User: What surface does this nanobody cover on its target, an archaeal Trm112 family protein?

Target: MRRSMLDILACPIDKYYPLELFEIDTTEDTTINETVIKEGVLFCTQCSRFYPITEEIPVMLPDELREKEKDIEFLQKWQEKIPNKITKNGNPWHL

Starting nanobody: EVQLVESGGGLVQPGGSLRLSCAASGSLSSYNIEAWYRQAPGKGRELVAGIHLGVVTRYADSVKGRFTISRDNAKNTLYLQMNSLRPEDTAVYYCAFFNLAGYSPSDFDYWGQGTLVTVSS

The predicted pose of the binder on its target:
Amino acid sequence: MRRSMLDILACPIDKYYPLELFEIDTTEDTTINETVIKEGVLFCTQCSRFYPITEEIPVMLPDELREKEKDIEFLQKWQEKIPNKITKNGNPWHL
Amino acid sequence: EVQLVESGGGLVQPGGSLRLSCAASGSLSSYNIEAWYRQAPGKGRELVAGIHLGVVTRYADSVKGRFTISRDNAKNTLYLQMNSLRPEDTAVYYCAFFNLAGYSPSDFDYWGQGTLVTVSS
């Protein structure tokens, strides 16, 4: 995910803006001179839903299109870098 | 697969207006981002305007109040209305589509070939 995309992303459930971003792993794209988030979490402070960023892709989907097992594996993998409000109390599911 | 074709670029005087169009072929979901980027000579490609969820719009600070992004769903076409154009708006403008409807990195981003906008007296 390009860091500039945070400026246009809204919660797919309640359309709240802005989202919080927690960067876990980043790289620089020298072609565009922009930071790319490889791994991270987007968080809606209004509904407490989190949206993982994995392999540069933000998973910005409603609950019925999410894959619970993949989301839980993501939270387990990065739990030391993800705030407790997400890992312990986040929606649609948490650890 | 999505293909994007931009049009509407050209030479315009300062203070003038242009309307850019981006025709999309293929299926677009309401979860995707549609955006305009621009690249001036010797500079990186920068975000100009974006639509998320078909209704949420955002603009770079340098174009706020002058540019308007919109979409015609019936024509599957994205627009950028550019008013009060300045010489610093001179760039190649690209439409972009970001597929947020899945977990596939190989189907994430699509770009048009670009359309040149020149603002000069």

Advisor: It covers a largely hydrophobic patch formed by the target's N-terminal helix, including Met5 and Ile8, the following loop from Leu9 to Pro12, and another loop from Ile57 to Pro62. All structures and outcomes here are computed, with nothing measured. Edited residues belong to the binder, the residues they touch belong to the target, and numbering is sequential, without an antibody scheme.

User: What do His52Trp and Ala101Trp do? In CDR2, His52 touches Leu9 and hydrogen-bonds to the Ala10 backbone; in CDR3, Ala101 grazes Leu61.

Advisor: The mutant scores below the starting design, which remains the template, the best design so far. The model cannot place it reliably, perhaps because two tryptophans add too much bulk.

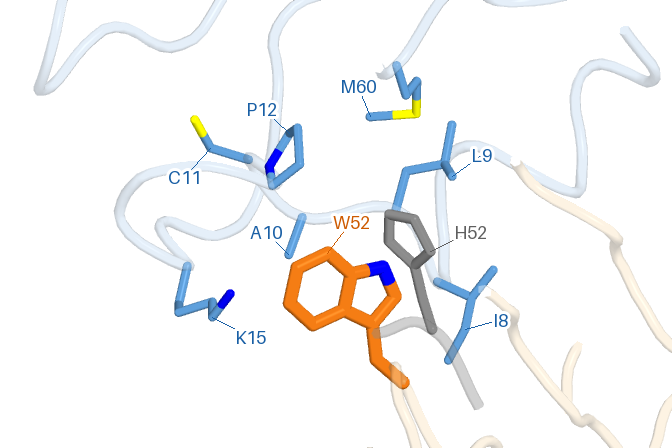
His52Trp near the target's Leu9 and Ala10, with the old side chain gray, the new one orange and target residues blue. Each close-up shows one of several predicted models, with close polar atoms joined by dashes; the text counts only contacts that most of the models share.

User: And Tyr103Trp with Phe108Trp in CDR3? Tyr103 meets Val59, Glu67 and Lys70, while Phe108 rests on Met5, Ile57 and Pro58.

Advisor: Predicted affinity falls. No dependable pose emerges, so it is only a guess that the larger rings fit poorly.

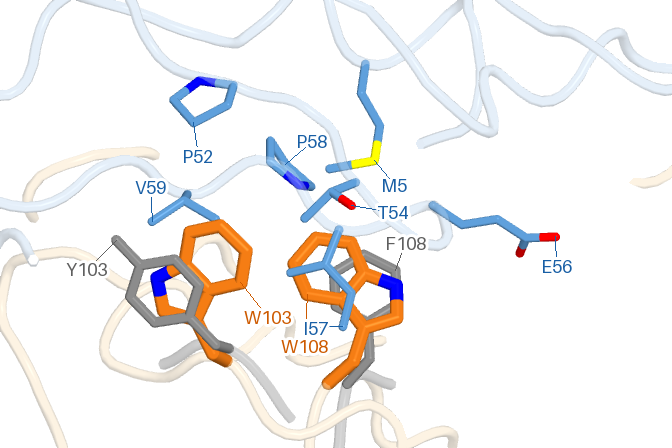
Tyr103Trp and Phe108Trp with the target's Met5, Ile57, Pro58 and Val59.

User: What about Ile51Val in CDR2 and Asp109Glu in CDR3, where neither original residue keeps a steady contact?

Advisor: This mutant is more likely to bind, by the model, and becomes the template. Val51 brushes Ile8 and Glu109 forms a salt bridge with Arg2, though the binder's Tyr103 loses Lys70 and its hydrogen bond to Glu67. Glutamate's extra methylene plausibly brings the charge within reach.

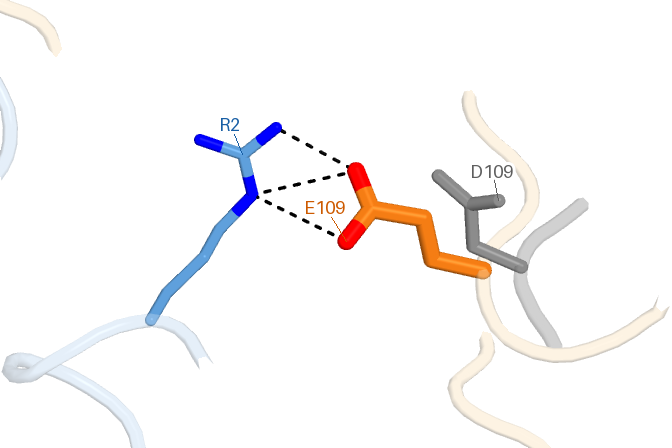
Asp109Glu beside the target's Arg2.

User: How do Gly50Lys and Ser104Glu fare? Gly50 in CDR2 lightly touches Ile8, and Ser104 in CDR3 grazes Ile57.

Advisor: They score far below the template, with no trustworthy pose. Both put long, charged side chains beside hydrophobic ones, where shedding water would be costly.

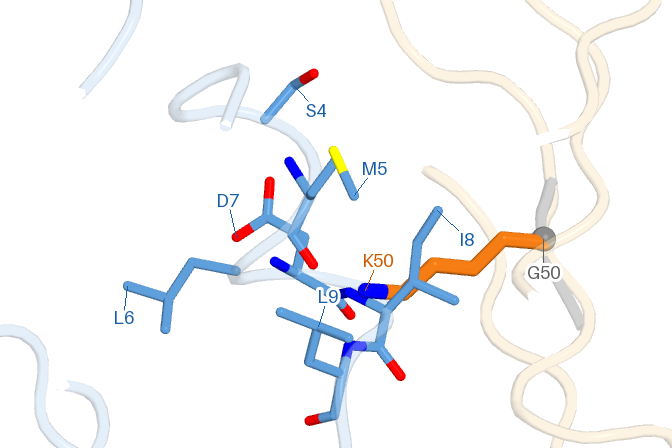
Gly50Lys laid onto the earlier pose, near the target's Ile8 and Leu9.

User: And Gly50Glu with Ala35Val in CDR1? Both original residues just reach Ile8.

Advisor: Predicted affinity falls sharply, and the placement is uncertain. Mutants with either charge at position 50 do badly, suggesting little room or tolerance for charge near Ile8, although the partner edits may contribute.

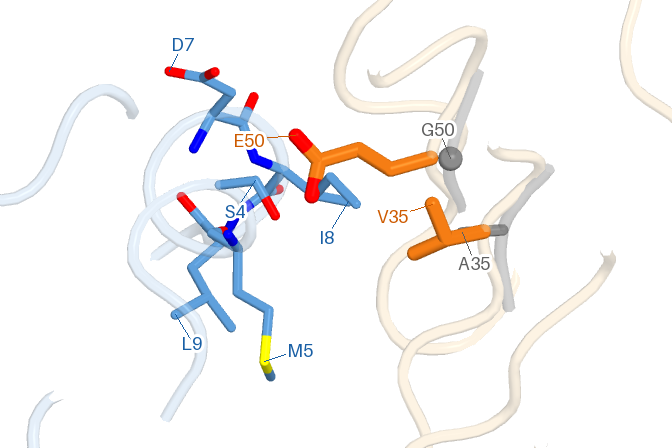
Gly50Glu and Ala35Val laid onto the earlier pose, around the target's Ile8.

User: Arg58 in CDR2 lies against Ile8 and Tyr17, and Glu109 pairs with Arg2. What follows from Arg58Gly and Glu109Asp?

Advisor: The mutant is less likely to bind, by the model, which finds no convincing pose. Removing one side chain and shortening the other could weaken both sites.

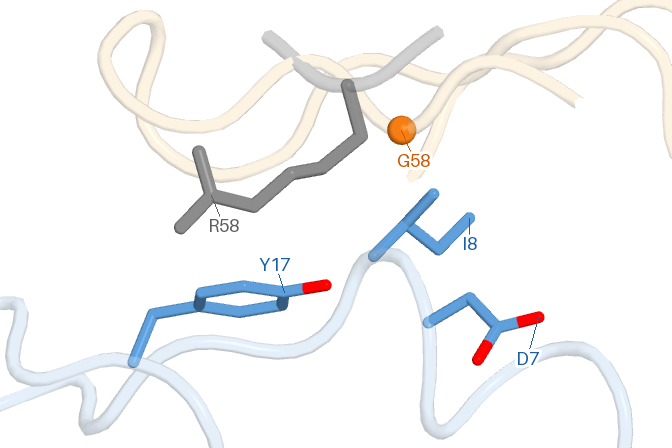
Arg58Gly near the target's Asp7, Ile8 and Tyr17.

User: What of Val51Ile with Leu100Arg? Val51 skims Ile8, and Leu100 in CDR3 contacts Pro58 and Met60.

Advisor: Predicted affinity is about unchanged, so the template stays. Ile51 still skims Ile8, while Arg100 moves to Leu61, which the binder's Tyr31 leaves. Restoring isoleucine without evident cost hints that Glu109 explains the earlier gain.

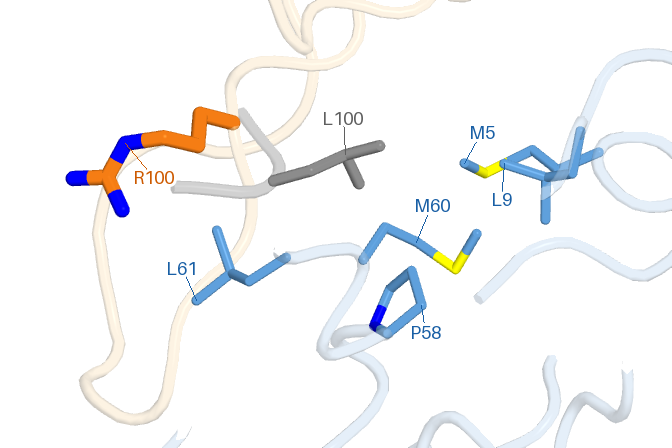
Leu100Arg near the target's Pro58, Met60 and Leu61.

User: Tyr31 in CDR1 covers Leu61, Pro62 and Leu65. How does Tyr31Ile do alongside Glu109Lys, at the Arg2 salt bridge?

Advisor: The mutant scores far below the template and has no reliable pose. Lysine would repel Arg2, and isoleucine lacks tyrosine's broad ring; either could matter.

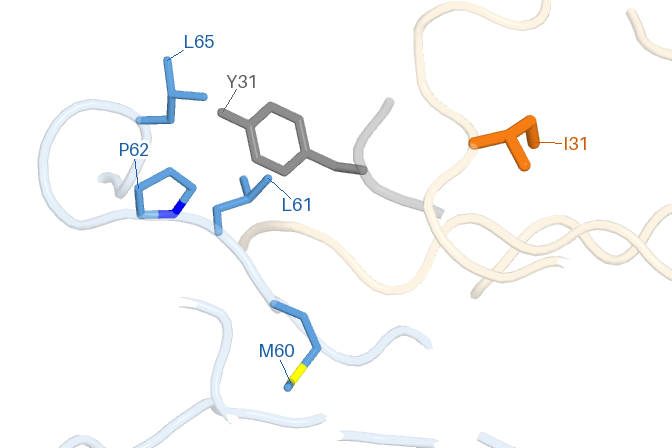
Tyr31Ile laid onto the earlier pose, near the target's Leu61, Pro62 and Leu65.

User: And Tyr103Trp with Phe108Leu? Tyr103 touches Val59 and Glu67; Phe108 spans Met5, Ile57 and Pro58.

Advisor: Predicted affinity falls. Trp103 holds no steady contact, Leu108 keeps only Ile57, and the binder's framework loses contacts with Ser4 and Ile32. Leucine seems too small to span the patch.

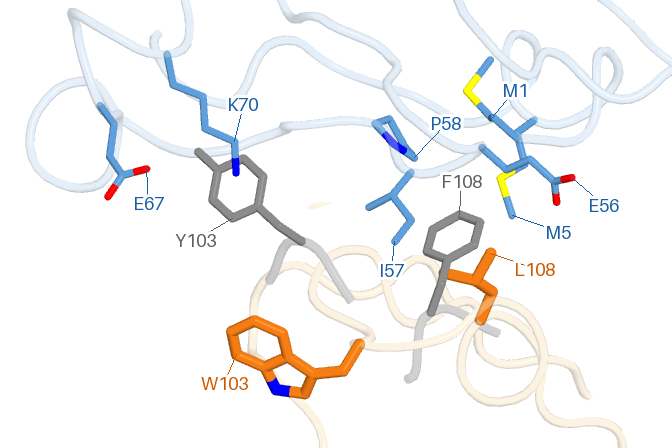
Phe108Leu and Tyr103Trp with the target's Met5, Ile57, Pro58 and Glu67.

User: What if Tyr103Lys, at that same Val59 and Glu67 site, accompanies Ser104Arg, where serine grazes Ile57?

Advisor: By the model, this one is less likely to bind. Both new residues merely brush Ile57, and Lys103 approaches Glu67 without a salt bridge. Flexible, charged chains apparently fail to replace the ring's packing.

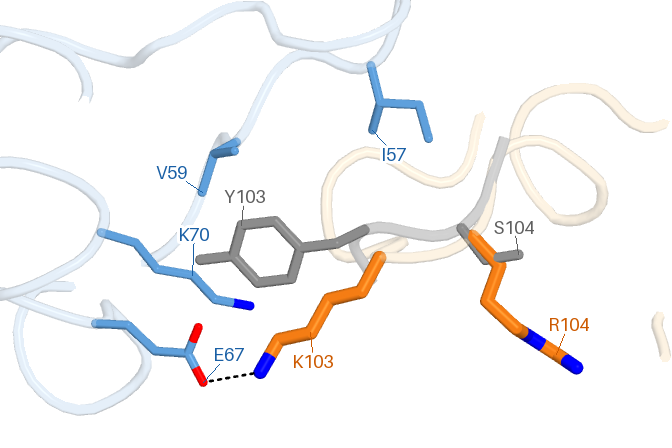
Tyr103Lys and Ser104Arg near the target's Ile57, Val59 and Glu67.

User: How about Val56Ile in CDR2, where valine touches Ala10, with Glu109His at the residue paired with Arg2?

Advisor: It scores below the template. Ile56 keeps the Ala10 contact, but His109 has no lasting partner. Histidine lacks the negative charge, so the missing salt bridge is the likelier cause.

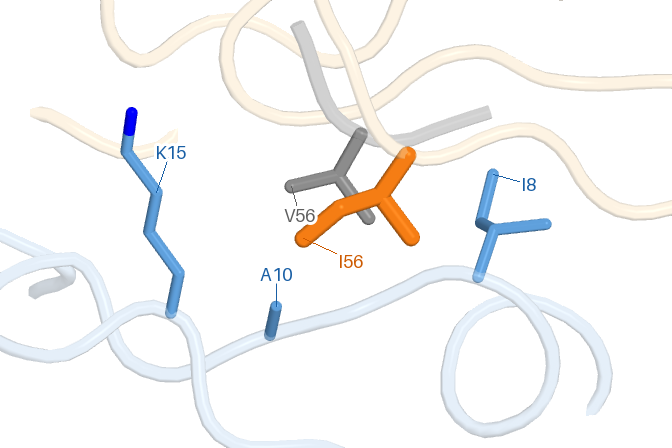
Val56Ile near the target's Ile8, Ala10 and Lys15.

User: What happens with His52Gln and Arg58Leu? His52 lies along Ile8 to Ala10 with its backbone hydrogen bond, and Arg58 meets Ile8 and Tyr17.

Advisor: Predicted affinity falls steeply. Without a credible pose the cause is unclear, though polar glutamine may suit this hydrophobic stretch poorly.

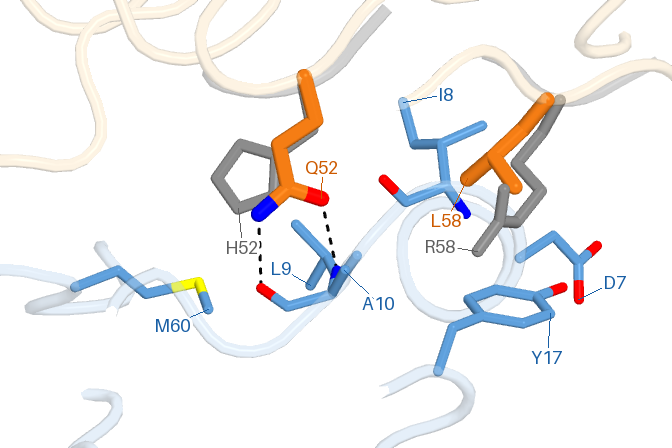
His52Gln and Arg58Leu near the target's Ile8, Leu9, Ala10 and Tyr17.

User: And Tyr31Val with Gly102Tyr? Tyr31 rests on Leu61, Pro62 and Leu65, while Gly102 in CDR3 grazes Ile57.

Advisor: The mutant is far less likely to bind, by the model, and its position is unresolved. Valine may cover too little at 31, or tyrosine may distort a loop that needs glycine's flexibility.

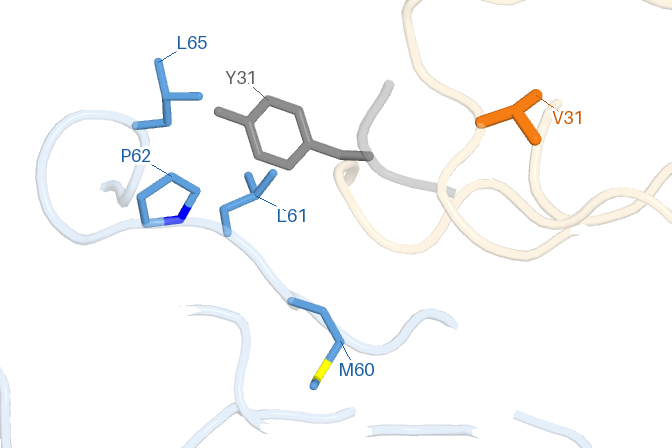
Tyr31Val laid onto the earlier pose, near the target's Leu61, Pro62 and Leu65.

User: What does Leu100Arg, at Pro58 and Met60, do when paired with Phe108Gly, at Met5, Ile57 and Pro58?

Advisor: Together they score below the template. Arg100 contacts Met60 and forms a backbone hydrogen bond with it, but Gly108 has no stable contact. Since Arg100 appears in a roughly neutral mutant, losing the phenyl ring probably does the damage.

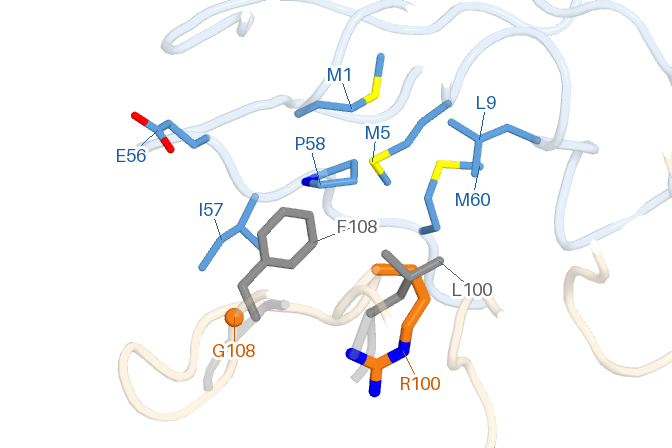
Leu100Arg and Phe108Gly near the target's Met5, Ile57, Pro58 and Met60.

User: What about Arg58Tyr and Ala101Val? Arg58 touches Ile8 and Tyr17; Ala101 just reaches Leu61.

Advisor: Predicted affinity rises, and both edits enter the template. Tyr58 lies against Asp7, Val101 brushes Ile57, and the binder's Thr57 gains a hydrogen bond to the Ile8 backbone. CDR2 may sit better on the helix, but that bond also appears in lower-scoring mutants, so the contacts leave the gain partly unexplained.

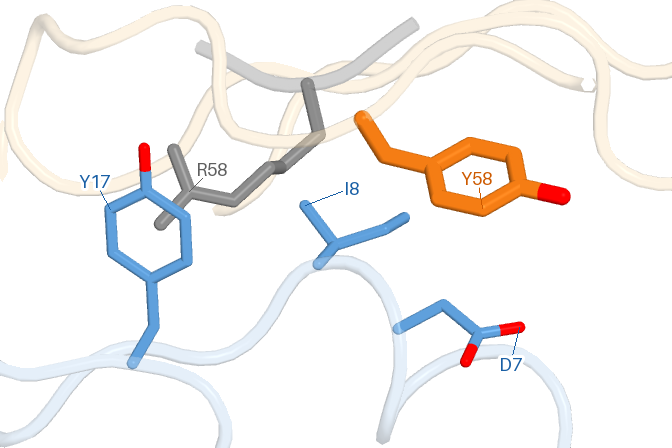
Arg58Tyr near the target's Asp7, Ile8 and Tyr17.

User: And His52Trp with Thr57Tyr? These CDR2 residues hydrogen-bond to the backbones of Ala10 and Ile8, respectively, and both touch Ile8.

Advisor: This mutant scores far below the template, without a dependable pose. Two large rings may crowd the place where CDR2 meets the target's backbone.

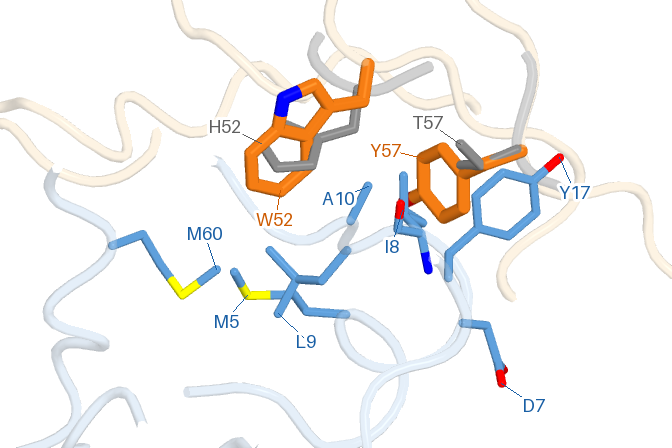
His52Trp and Thr57Tyr laid onto the earlier pose, near the target's Ile8, Ala10 and Tyr17.

User: How do Gly102Asn and Phe108Leu fare? Gly102 now skims Ile57 to Val59 and Leu61, and Phe108 still covers Met5, Ile57 and Pro58.

Advisor: Binding is less likely, by the model. Each new residue reaches only Ile57, and the binder's Tyr103 loses Arg66, Glu67 and Lys70. Leucine again covers less than phenylalanine, and asparagine may shift the loop.

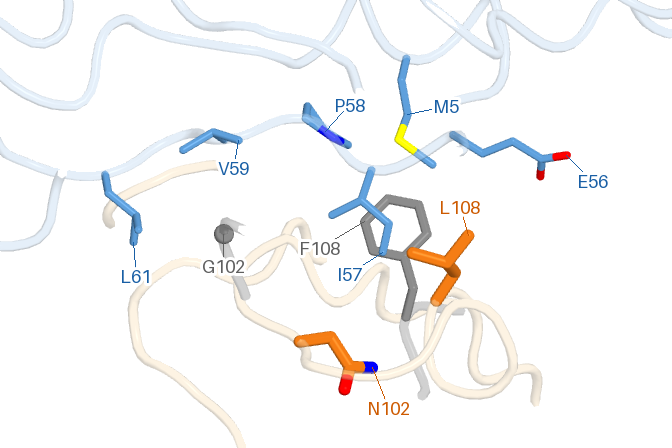
Phe108Leu and Gly102Asn near the target's Met5, Ile57 and Pro58.

User: What do His52Met and Phe98Tyr do? His52 touches Ile8 to Ala10 and bonds to the Ala10 backbone; Phe98 in CDR3 contacts Arg2 and Met5.

Advisor: Predicted affinity rises sharply, making this the template. Met52 gives up the hydrogen bond but lies across Leu9, Ala10 and Pro12. Tyr98 keeps Met5, and the binder's Tyr31 gains a hydrogen bond to the Met60 backbone. Flexible, nonpolar methionine plausibly follows this loop better, though neither edit is tested alone.

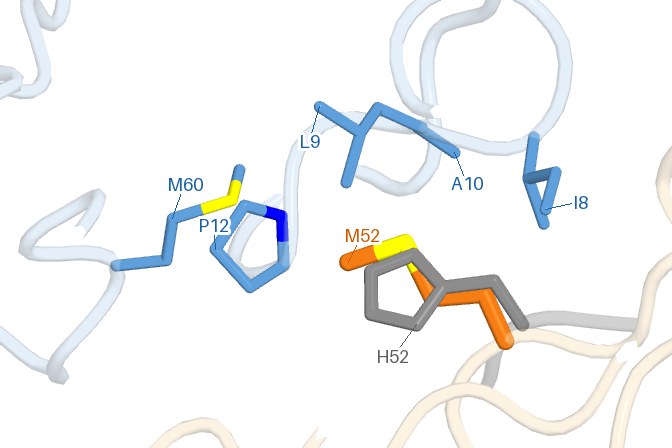
His52Met against the target's Leu9, Ala10 and Pro12.

User: And Tyr31Phe with Met52Phe? Tyr31 touches Met60 and bonds to its backbone, while Met52 covers Leu9, Ala10 and Pro12.

Advisor: The mutant scores below the template. Phe31 touches Met60 to Pro62 but has no hydroxyl for the hydrogen bond, and Phe52 adds Ile8. The lost bond or the stiffer side chain at 52 may outweigh the wider contact.

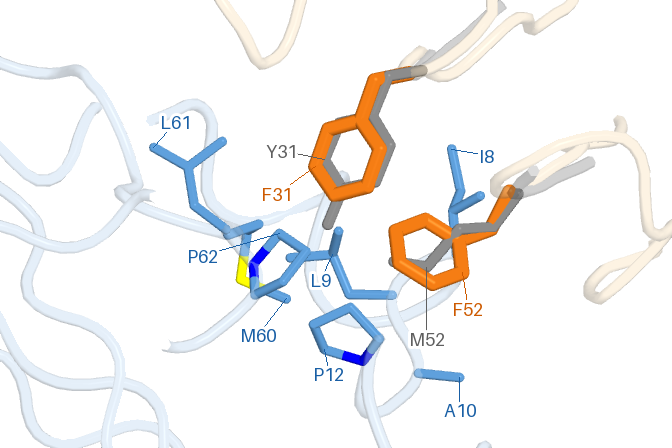
Met52Phe and Tyr31Phe near the target's Ile8 to Ala10, Pro12 and Met60 to Pro62.

User: Which design is best overall?

Advisor: The one carrying Ile51Val, His52Met, Arg58Tyr, Phe98Tyr, Ala101Val and Asp109Glu. It scores far above the start, with a confidently predicted interface.

Final nanobody: EVQLVESGGGLVQPGGSLRLSCAASGSLSSYNIEAWYRQAPGKGRELVAGVMLGVVTYYADSVKGRFTISRDNAKNTLYLQMNSLRPEDTAVYYCAFYNLVGYSPSDFEYWGQGTLVTVSS

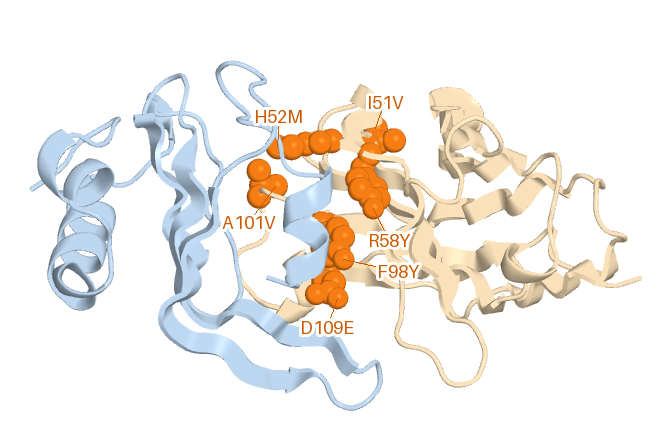
The final complex, with the target pale blue, the binder pale orange and changed side chains as orange spheres.

User: What does this target want from a binder?

Advisor: The predictions favor hydrophobic coverage with a few well-placed polar contacts. The binder's Phe108 spans the target's Met5, Ile57 and Pro58, with Tyr98 also on Met5. Flexible Met52 follows Leu9, Ala10 and Pro12, Ile33 and Leu47 flank Ile8, and Tyr58 rests on Asp7. Glu109 supplies a long acidic side chain for Arg2, while the binder's Tyr31, Thr57 and Tyr37 hydrogen-bond to the Met60 backbone, the Ile8 backbone and Ser4.

The predictions disfavor charge at binder position 50, large rings at 52 or 57, replacing the glycine at 102 or the tyrosines at 31 and 103, resizing Phe108, and losing glutamate at 109. Because the edits come in pairs, each single-position preference remains an inference.